Designing a minibinder for serine acetyltransferase

The target is a serine acetyltransferase from Actinomycetota, possibly a single domain: MSTSWERWKADRAVYPPRAWLSEPGYWAVWVYRFGAWTLEPDGARVAKRLLWPAAFALHVFMKAFVSIEIPFTCDIGPGFRVFHQGTIVLGGGIRIGARCRLRQGVTIGVAERGGAVPVLGDDVFLGVNAVVLGPVTIGDGATVAAGAVVMKDVEPGTVVGGVPAKVIRGRSMAASG

The starting binder has 63 residues: GDDDDNERAYVFRFDNEFFPGYVDFIVVFVKGDEIVARKRITVPAAKADDMSNDELVALARRQ

Predicted starting complex, target first:
């Protein structure tokens, strides 16, 4: 049983009907799952090595025609939703939790000097053109507003916006609150 | 306001997982609270180690 293909089943469920015709992001996520599958250490190792070049070619195609780049080394949880077409660039090795949603124009990566990759929790939303820079953690349920540039940790359940991003709404009115 | 005429740039480093001899940089240009441009540059890793943030920003502006 492949982790990547189980996650793909969950991914499909978060897209609307006919997304395979209308949302290039659907196929960009599938290409990522295929590439990530070729890097899994168990099962079908020879086939995976032979298929990796095909996965790479598909990745290049998605970059050229869809402008969505999701490195195979990312660890992205199930239910990953990428909205519409438009530039989306993820750095290698980035960790993203379950049910995250990325709008078009999102960039997630490390600072020019390198360092630890960003980590996103579960149920994170990144608005149009949001940027996440450097060794930051975005907590579960957080929202990054459109155009925001995140350079510091974001607490769970908060909404951040602006450049640099600042809290614009604190944690939800949860009972523990 | 009027003090927002200063442009700032944020530089991102992306390892190129398919071409290990290259490094990608994304430079995000902002003015005030708005992103005004996002530029991608790819350089050989040997050059990337020698480039300062200012040099990367300058290269991105020419893209």
């Amino acid at each position: 049983m492949s982790t990547s293909w189980e996650r793909w089943k969950a991914d499909r469920a978060v897209y609307p009907p006919r997304a395979w015709l209308s949302e290039p992001g659907y196929w960009a996520v599938w290409v990522y799952r295929f590439g990530a599958w070729t890097l899994e250490p168990d099962g079908a190792r020879v086939a995976k090595r032979l298929l990796w070049p095909a996965a790479f070619a598909l990745h290049v195609f998605m970059k050229a025609f869809v402008s969505i780049e999701i490195p195979f080394t990312c660890d992205i949880g199930p239910g990953f939703r990428v909205f519409h077409q438009g530039t989306i660039v993820l750095g290698g090795g980035i960790r993203i939790g379950a049910r995250c949603r990325l709008r078009q124009g999102v960039t997630i990566g490390v600072a020019e000097r390198g360092g630890a990759v960003p980590v996103l929790g579960d149920d994170v939303f990144l608005g149009v053109n949001a940027v996440v820079l450097g060794p930051v953690t975005i907590g579960d349920g957080a929202t990054v507003a459109a155009g925001a540039v995140v350079m510091k940790d974001v607490e769970p359940g908060t909404v951040v916006g602006g450049v640099p991003a600042k809290v614009i709404r604190g944690r939800s009115m949860a009972a523990s609150g | 306001g009027d003090d927002d005429d200063n442009e700032r740039a944020y530089v991102f480093r992306f390892d190129n997982e398919f071409f290990p001899g290259y490094v990608d940089f994304i430079v995000v240009f902002v003015k005030g609270d708005e992103i005004v441009a996002r530029k991608r540059i790819t350089v050989p890793a040997a050059k990337a180690d020698d480039m300062s943030n200012d040099e990367l920003v300058a290269l991105a502006r020419r893209q």

The site combines a largely nonpolar stretch of target strands (T107 to V110, V131 to L133, V149 and M151), neighboring loops carrying E112, R113 and V163, and a helix presenting F56 and H59. The binder lays its first strand across this surface, with further contacts from the following loop and its other strands. All structures and binding outcomes here are computed, and none has been checked by experiment.

Mutations are always in the binder. Each candidate is compared with the parent sequence, the best design up to that point.

1. What does V11→T/F12→Y do to the starting design? It is predicted to diminish binding sharply, leaving no reliable pose. Binder V11 had made a backbone hydrogen bond with target E112, while F12 rested on target G109, V131 and L133. A hydroxyl may sit poorly on that nonpolar patch, though either mutation could be responsible.

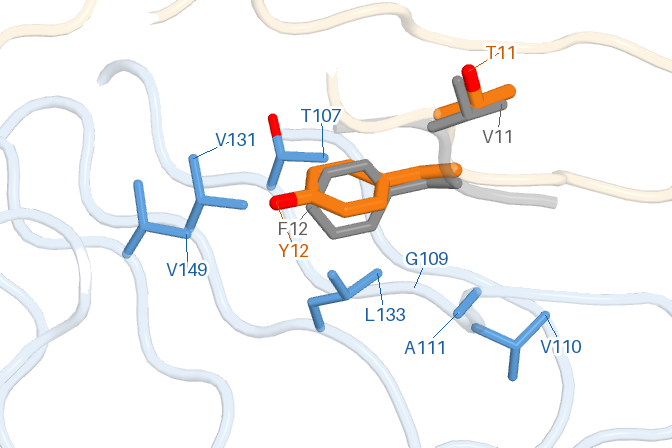
F12→Y and V11→T near target G109, V131 and L133, with old side chains gray, new ones orange and target residues blue. Throughout, dashed lines are the polar contacts of just the one model drawn; the text follows the consensus of the predictions, so the two can differ.

2. How does F14→M/I35→W fare? It comes out about level in the prediction, so the parent sequence stays. Methionine keeps the ring's contacts with target V89, L90 and G91 but loses T107 and G109. Tryptophan gives up the packing of I35 against target G147 and V149. The contacts do not explain why this costs so little.

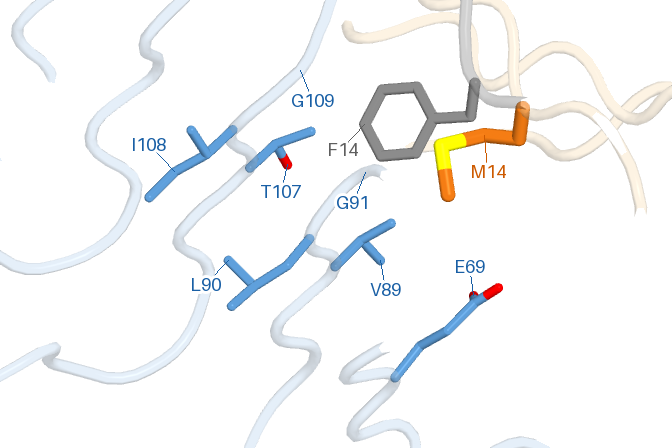
F14→M beside target V89, L90, G91 and T107.

3. What follows from Y10→F/F18→L? The pair is predicted to boost binding and becomes the parent sequence. Without its hydroxyl, binder residue 10 still meets target L133, M151 and V163 and adds V149, which plausibly suits this greasy surface. L18 keeps only target F56 from the larger ring's footprint. Neither mutation can be credited alone.

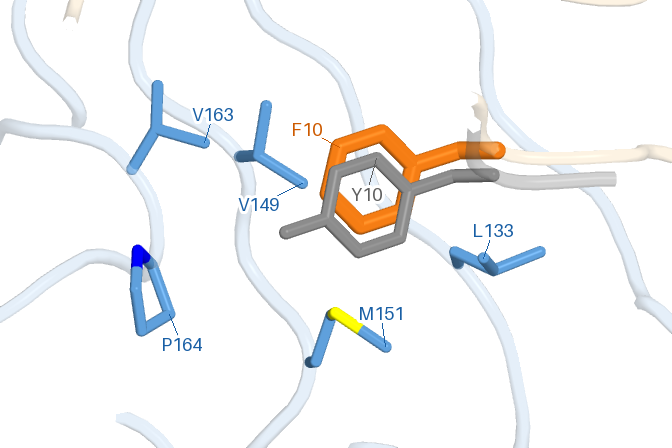
Y10→F among target L133, V149, M151 and V163.

4. What is the effect of E17→V/D49→M? The candidate comes out behind in the prediction. In the parent sequence, E17 hydrogen-bonds to target H59 and D49 forms a salt bridge with target R113. Valine retains only packing on target F56, and methionine just grazes R113. Losing these polar partnerships probably explains the setback.

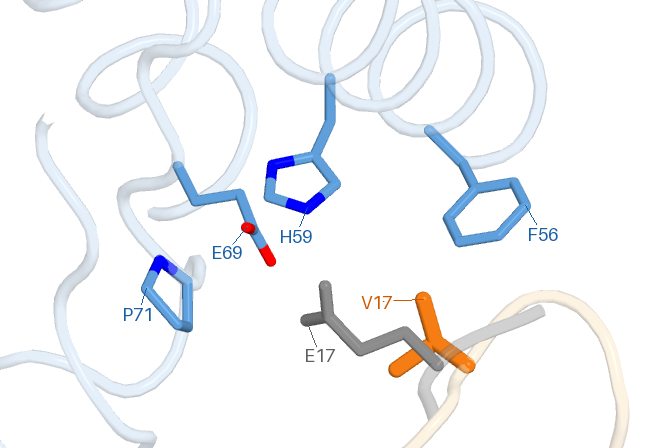
E17→V near target F56 and H59.

5. How does the model judge E17→I/R38→I? Binding is far less likely, and no dependable pose emerges. Isoleucine's side chain can supply neither the hydrogen bond from binder E17 to target H59 nor that from R38 to the backbone of target G105. Either loss might matter.

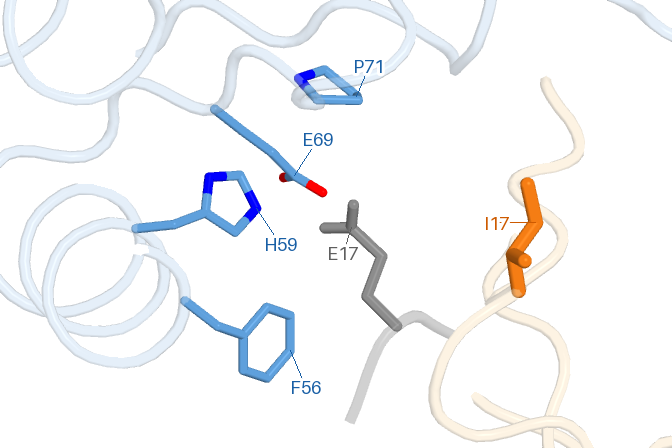
E17→I, laid onto the parent sequence's pose, near target F56 and H59.

6. Where does R8→Y/F10→L lead? It brings a predicted loss. Tyrosine merely brushes target V163 and P164, whereas arginine hydrogen-bonded to the V163 backbone. The smaller L10 still reaches target L133 and V149 but no longer M151 or V163. Both changes appear to loosen this end of the strand.

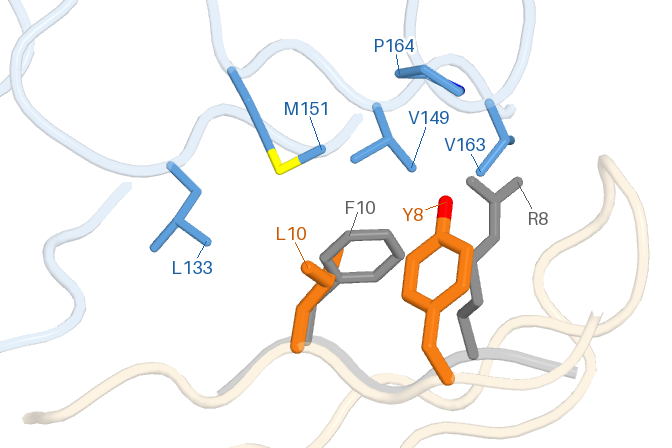
F10→L and R8→Y near target L133, V149, M151 and V163.

7. What about R8→I/V28→Q? This candidate is less likely to bind, by the model. Q28 gains a hydrogen bond to target T107, but I8 hardly reaches target V163, and binder F10 and V30 also lose contact with it. The new bond seems insufficient to offset the weaker hold there.

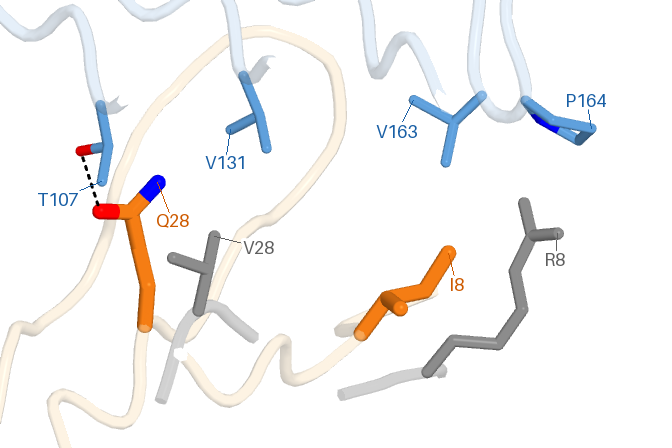
R8→I and V28→Q with target T107, V131 and V163.

8. How does R13→Y/E17→N compare? It falls behind in the prediction. Y13 preserves the backbone hydrogen bond with target V110, packs against V110, E112 and R113, and removes a positive charge near R113. However, the shorter N17 loses the hydrogen bond to target H59 and only skims F56, which may outweigh those changes.

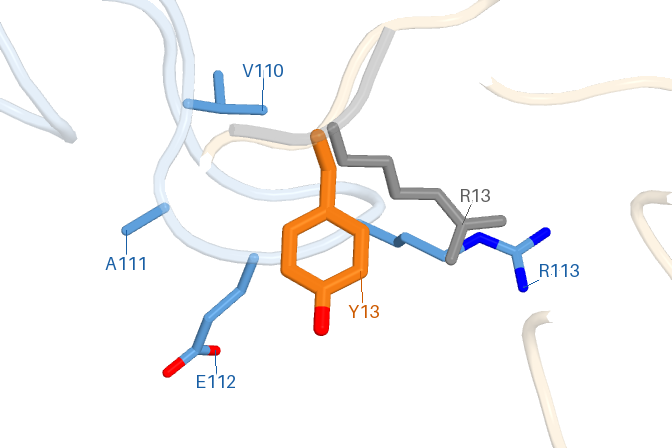
R13→Y alongside target V110, E112 and R113.

9. What happens with R8→Y/R13→D? The result is a large predicted loss. Aspartate turns a like-charge pairing with target R113 into a salt bridge, while Y8 has no stable contact in place of arginine's bond to target V163. An attractive charge pair does not guarantee a better design, and the contacts leave the size of this drop unexplained.

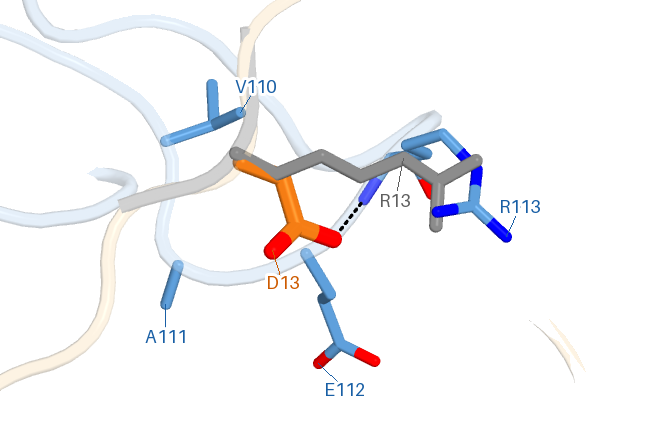
R13→D near target E112 and R113.

10. What comes of F12→W/I35→V? Predicted binding falls steeply, with no trustworthy pose. Binder F12 had lain against target T107, G109, V131 and L133, and I35 against N129. Tryptophan may be too bulky for the space at position 12, although the valine's part is unknown.

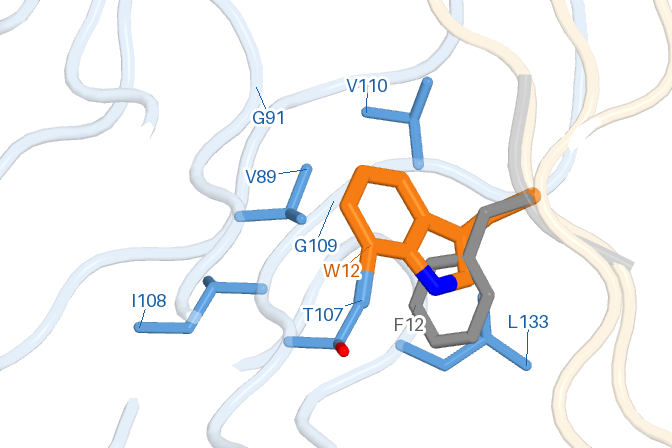
F12→W near target T107, G109 and L133.

11. How does F12→L/I26→T turn out? It comes out ahead in the prediction, and both mutations are carried forward. Leucine keeps target G109, V131 and L133 while releasing T107, and T26 gives up contact with target V89. Meanwhile binder F14 gains target I108, and R38 hydrogen-bonds to T107. A smaller residue 12 may let its neighbors settle closer.

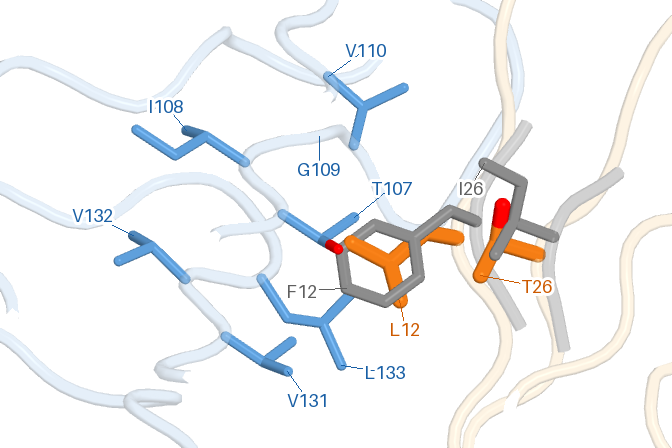
F12→L and I26→T with target T107, G109, V131 and L133.

12. What does F10→Y/L12→M change? Predicted binding is essentially unchanged, and the parent sequence is kept. Y10 loses target L133 and V149, while the flexible M12 adds T107 and I108 to leucine's contacts. These effects may cancel, and methionine appears tolerable at position 12.

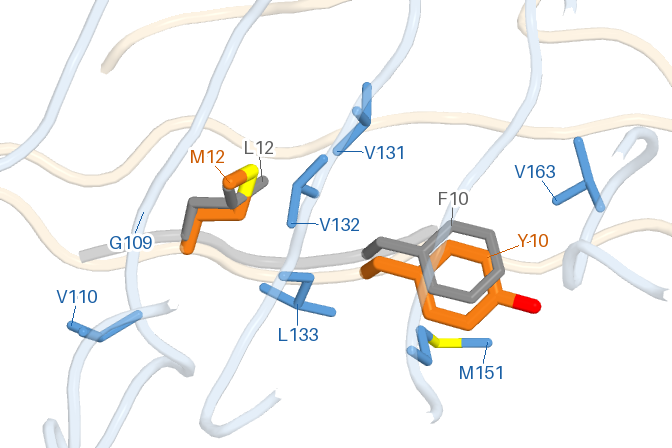
L12→M and F10→Y near target G109, V131, L133 and M151.

13. What is the verdict on R8→L/L18→V? The candidate is much less likely to bind, by the model. L8 cannot reproduce arginine's hydrogen bond and makes only glancing contact with target V163. The shorter V18 keeps target F56 but loses V60, which L18 reaches in the current parent sequence. Both losses could contribute.

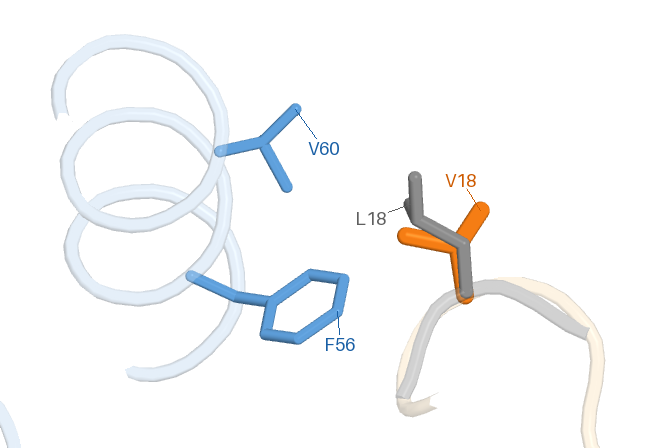
L18→V beside target F56 and V60.

14. How does L12→D/F14→H perform? It lands far behind in the prediction, without a credible pose. Binder L12 had covered target V131 and L133, and F14 a patch including V89, L90 and I108. Burying a charge and a polar ring against such surfaces is probably costly, since both must shed water.

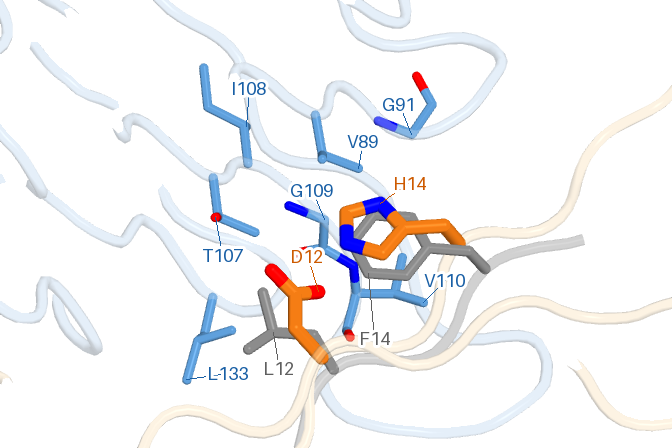
L12→D and F14→H near target V89, I108, G109 and L133.

15. What results from R8→G/L18→E? The pair is predicted to diminish binding greatly. Glycine has no side chain to hold target V163, and E18 touches target F56 but not V60. Binder E17 also loses its contacts with F56 and H59. A new salt bridge between binder D24 and target K63 apparently cannot compensate.

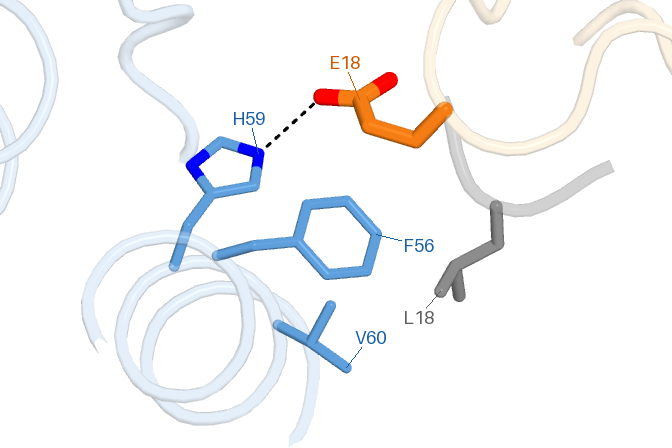
L18→E near target F56, H59 and V60.

16. What does V30→A/R38→K bring? It gives a predicted gain and becomes the parent sequence. Alanine still touches target V163, and lysine hydrogen-bonds to target T107 and the backbones of G105 and N129, much as arginine did. Binder D33 now packs against target G162 and bonds to the V163 backbone, while I35 regains V149. The slimmer side chains may allow a closer fit.

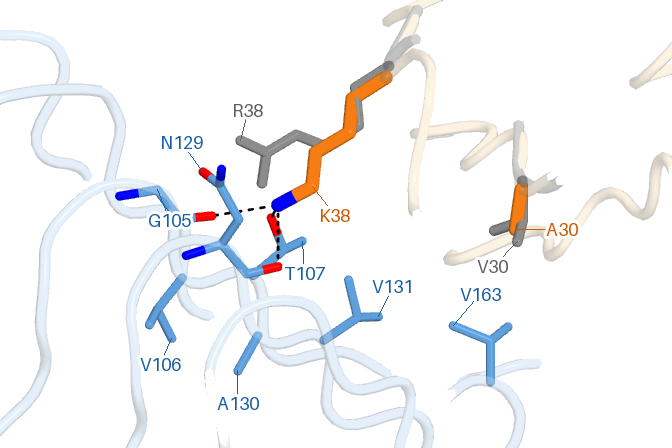
R38→K and V30→A with target G105, T107, N129 and V163.

17. Where does F10→M/L12→W stand? It shows a severe predicted loss, and the model finds no convincing pose. Binder F10 and L12 had together covered the target surface from V131 and L133 to M151. This echoes candidate 10 and again suggests crowding by tryptophan, though methionine may share the blame.

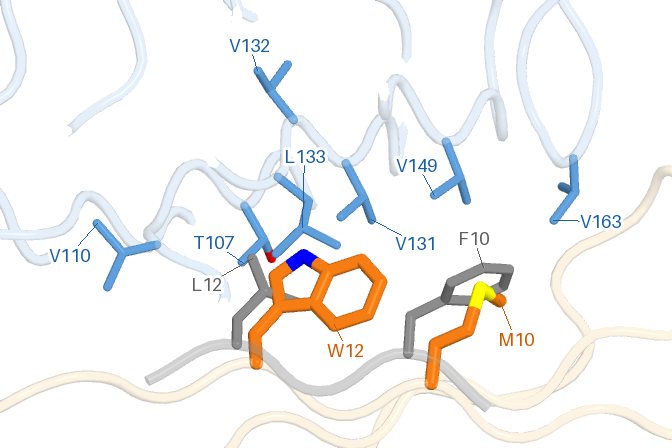
L12→W and F10→M near target V131, L133, V149 and V163.

18. What happens with R13→Q/K38→H? The candidate comes out far behind in the prediction. Q13 adds hydrogen bonds to the backbones of target A111 and R113, but H38 loses lysine's bonds to target G105, T107 and N129, and binder D49 stops packing on R113. Histidine is plausibly too short and rigid to replace lysine.

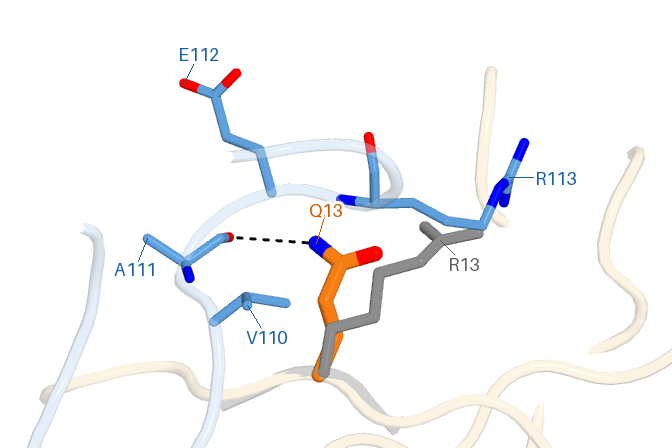
R13→Q alongside target V110, A111, E112 and R113.

The best design overall is candidate 16, which carries Y10→F/F12→L/F18→L/I26→T/V30→A/R38→K. It has a confidently modelled interface and is far more likely to bind than the starting design, by the model.

Its sequence is: GDDDDNERAFVLRFDNELFPGYVDFTVVFAKGDEIVAKKRITVPAAKADDMSNDELVALARRQ

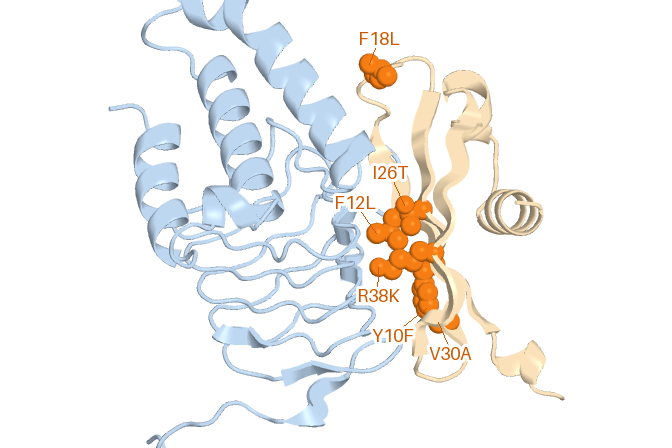
The final complex, with the target pale blue, the binder pale orange and side chains that differ from the start as orange spheres.

What does this target want from a binder? The predictions favor a strand with nonpolar side chains at positions 10, 12 and 14, held by a backbone hydrogen bond from residue 13 to target V110. The best combination has phenylalanine at 10 over target L133, V149, M151 and V163, leucine at 12 over G109 and V131, and phenylalanine at 14 against V89 to G91. Methionine appears tolerable at 12 and 14.

Around that core, the predictions favor long polar side chains: binder R8 for the target V163 backbone, E17 for target H59, and lysine or arginine at 38 for target G105, T107 and N129. Binder D49 and R40 pair with target R113 and E69, respectively. A small residue at 30 and leucine at 18 also accompany predicted gains.

The predictions argue against tryptophan, tyrosine or aspartate at 12, against polar replacements in the nonpolar core, and against giving up the hydrogen bonds at 8, 17 or 38 for contacts elsewhere. Because mutations always come in pairs, each single-position preference remains an inference.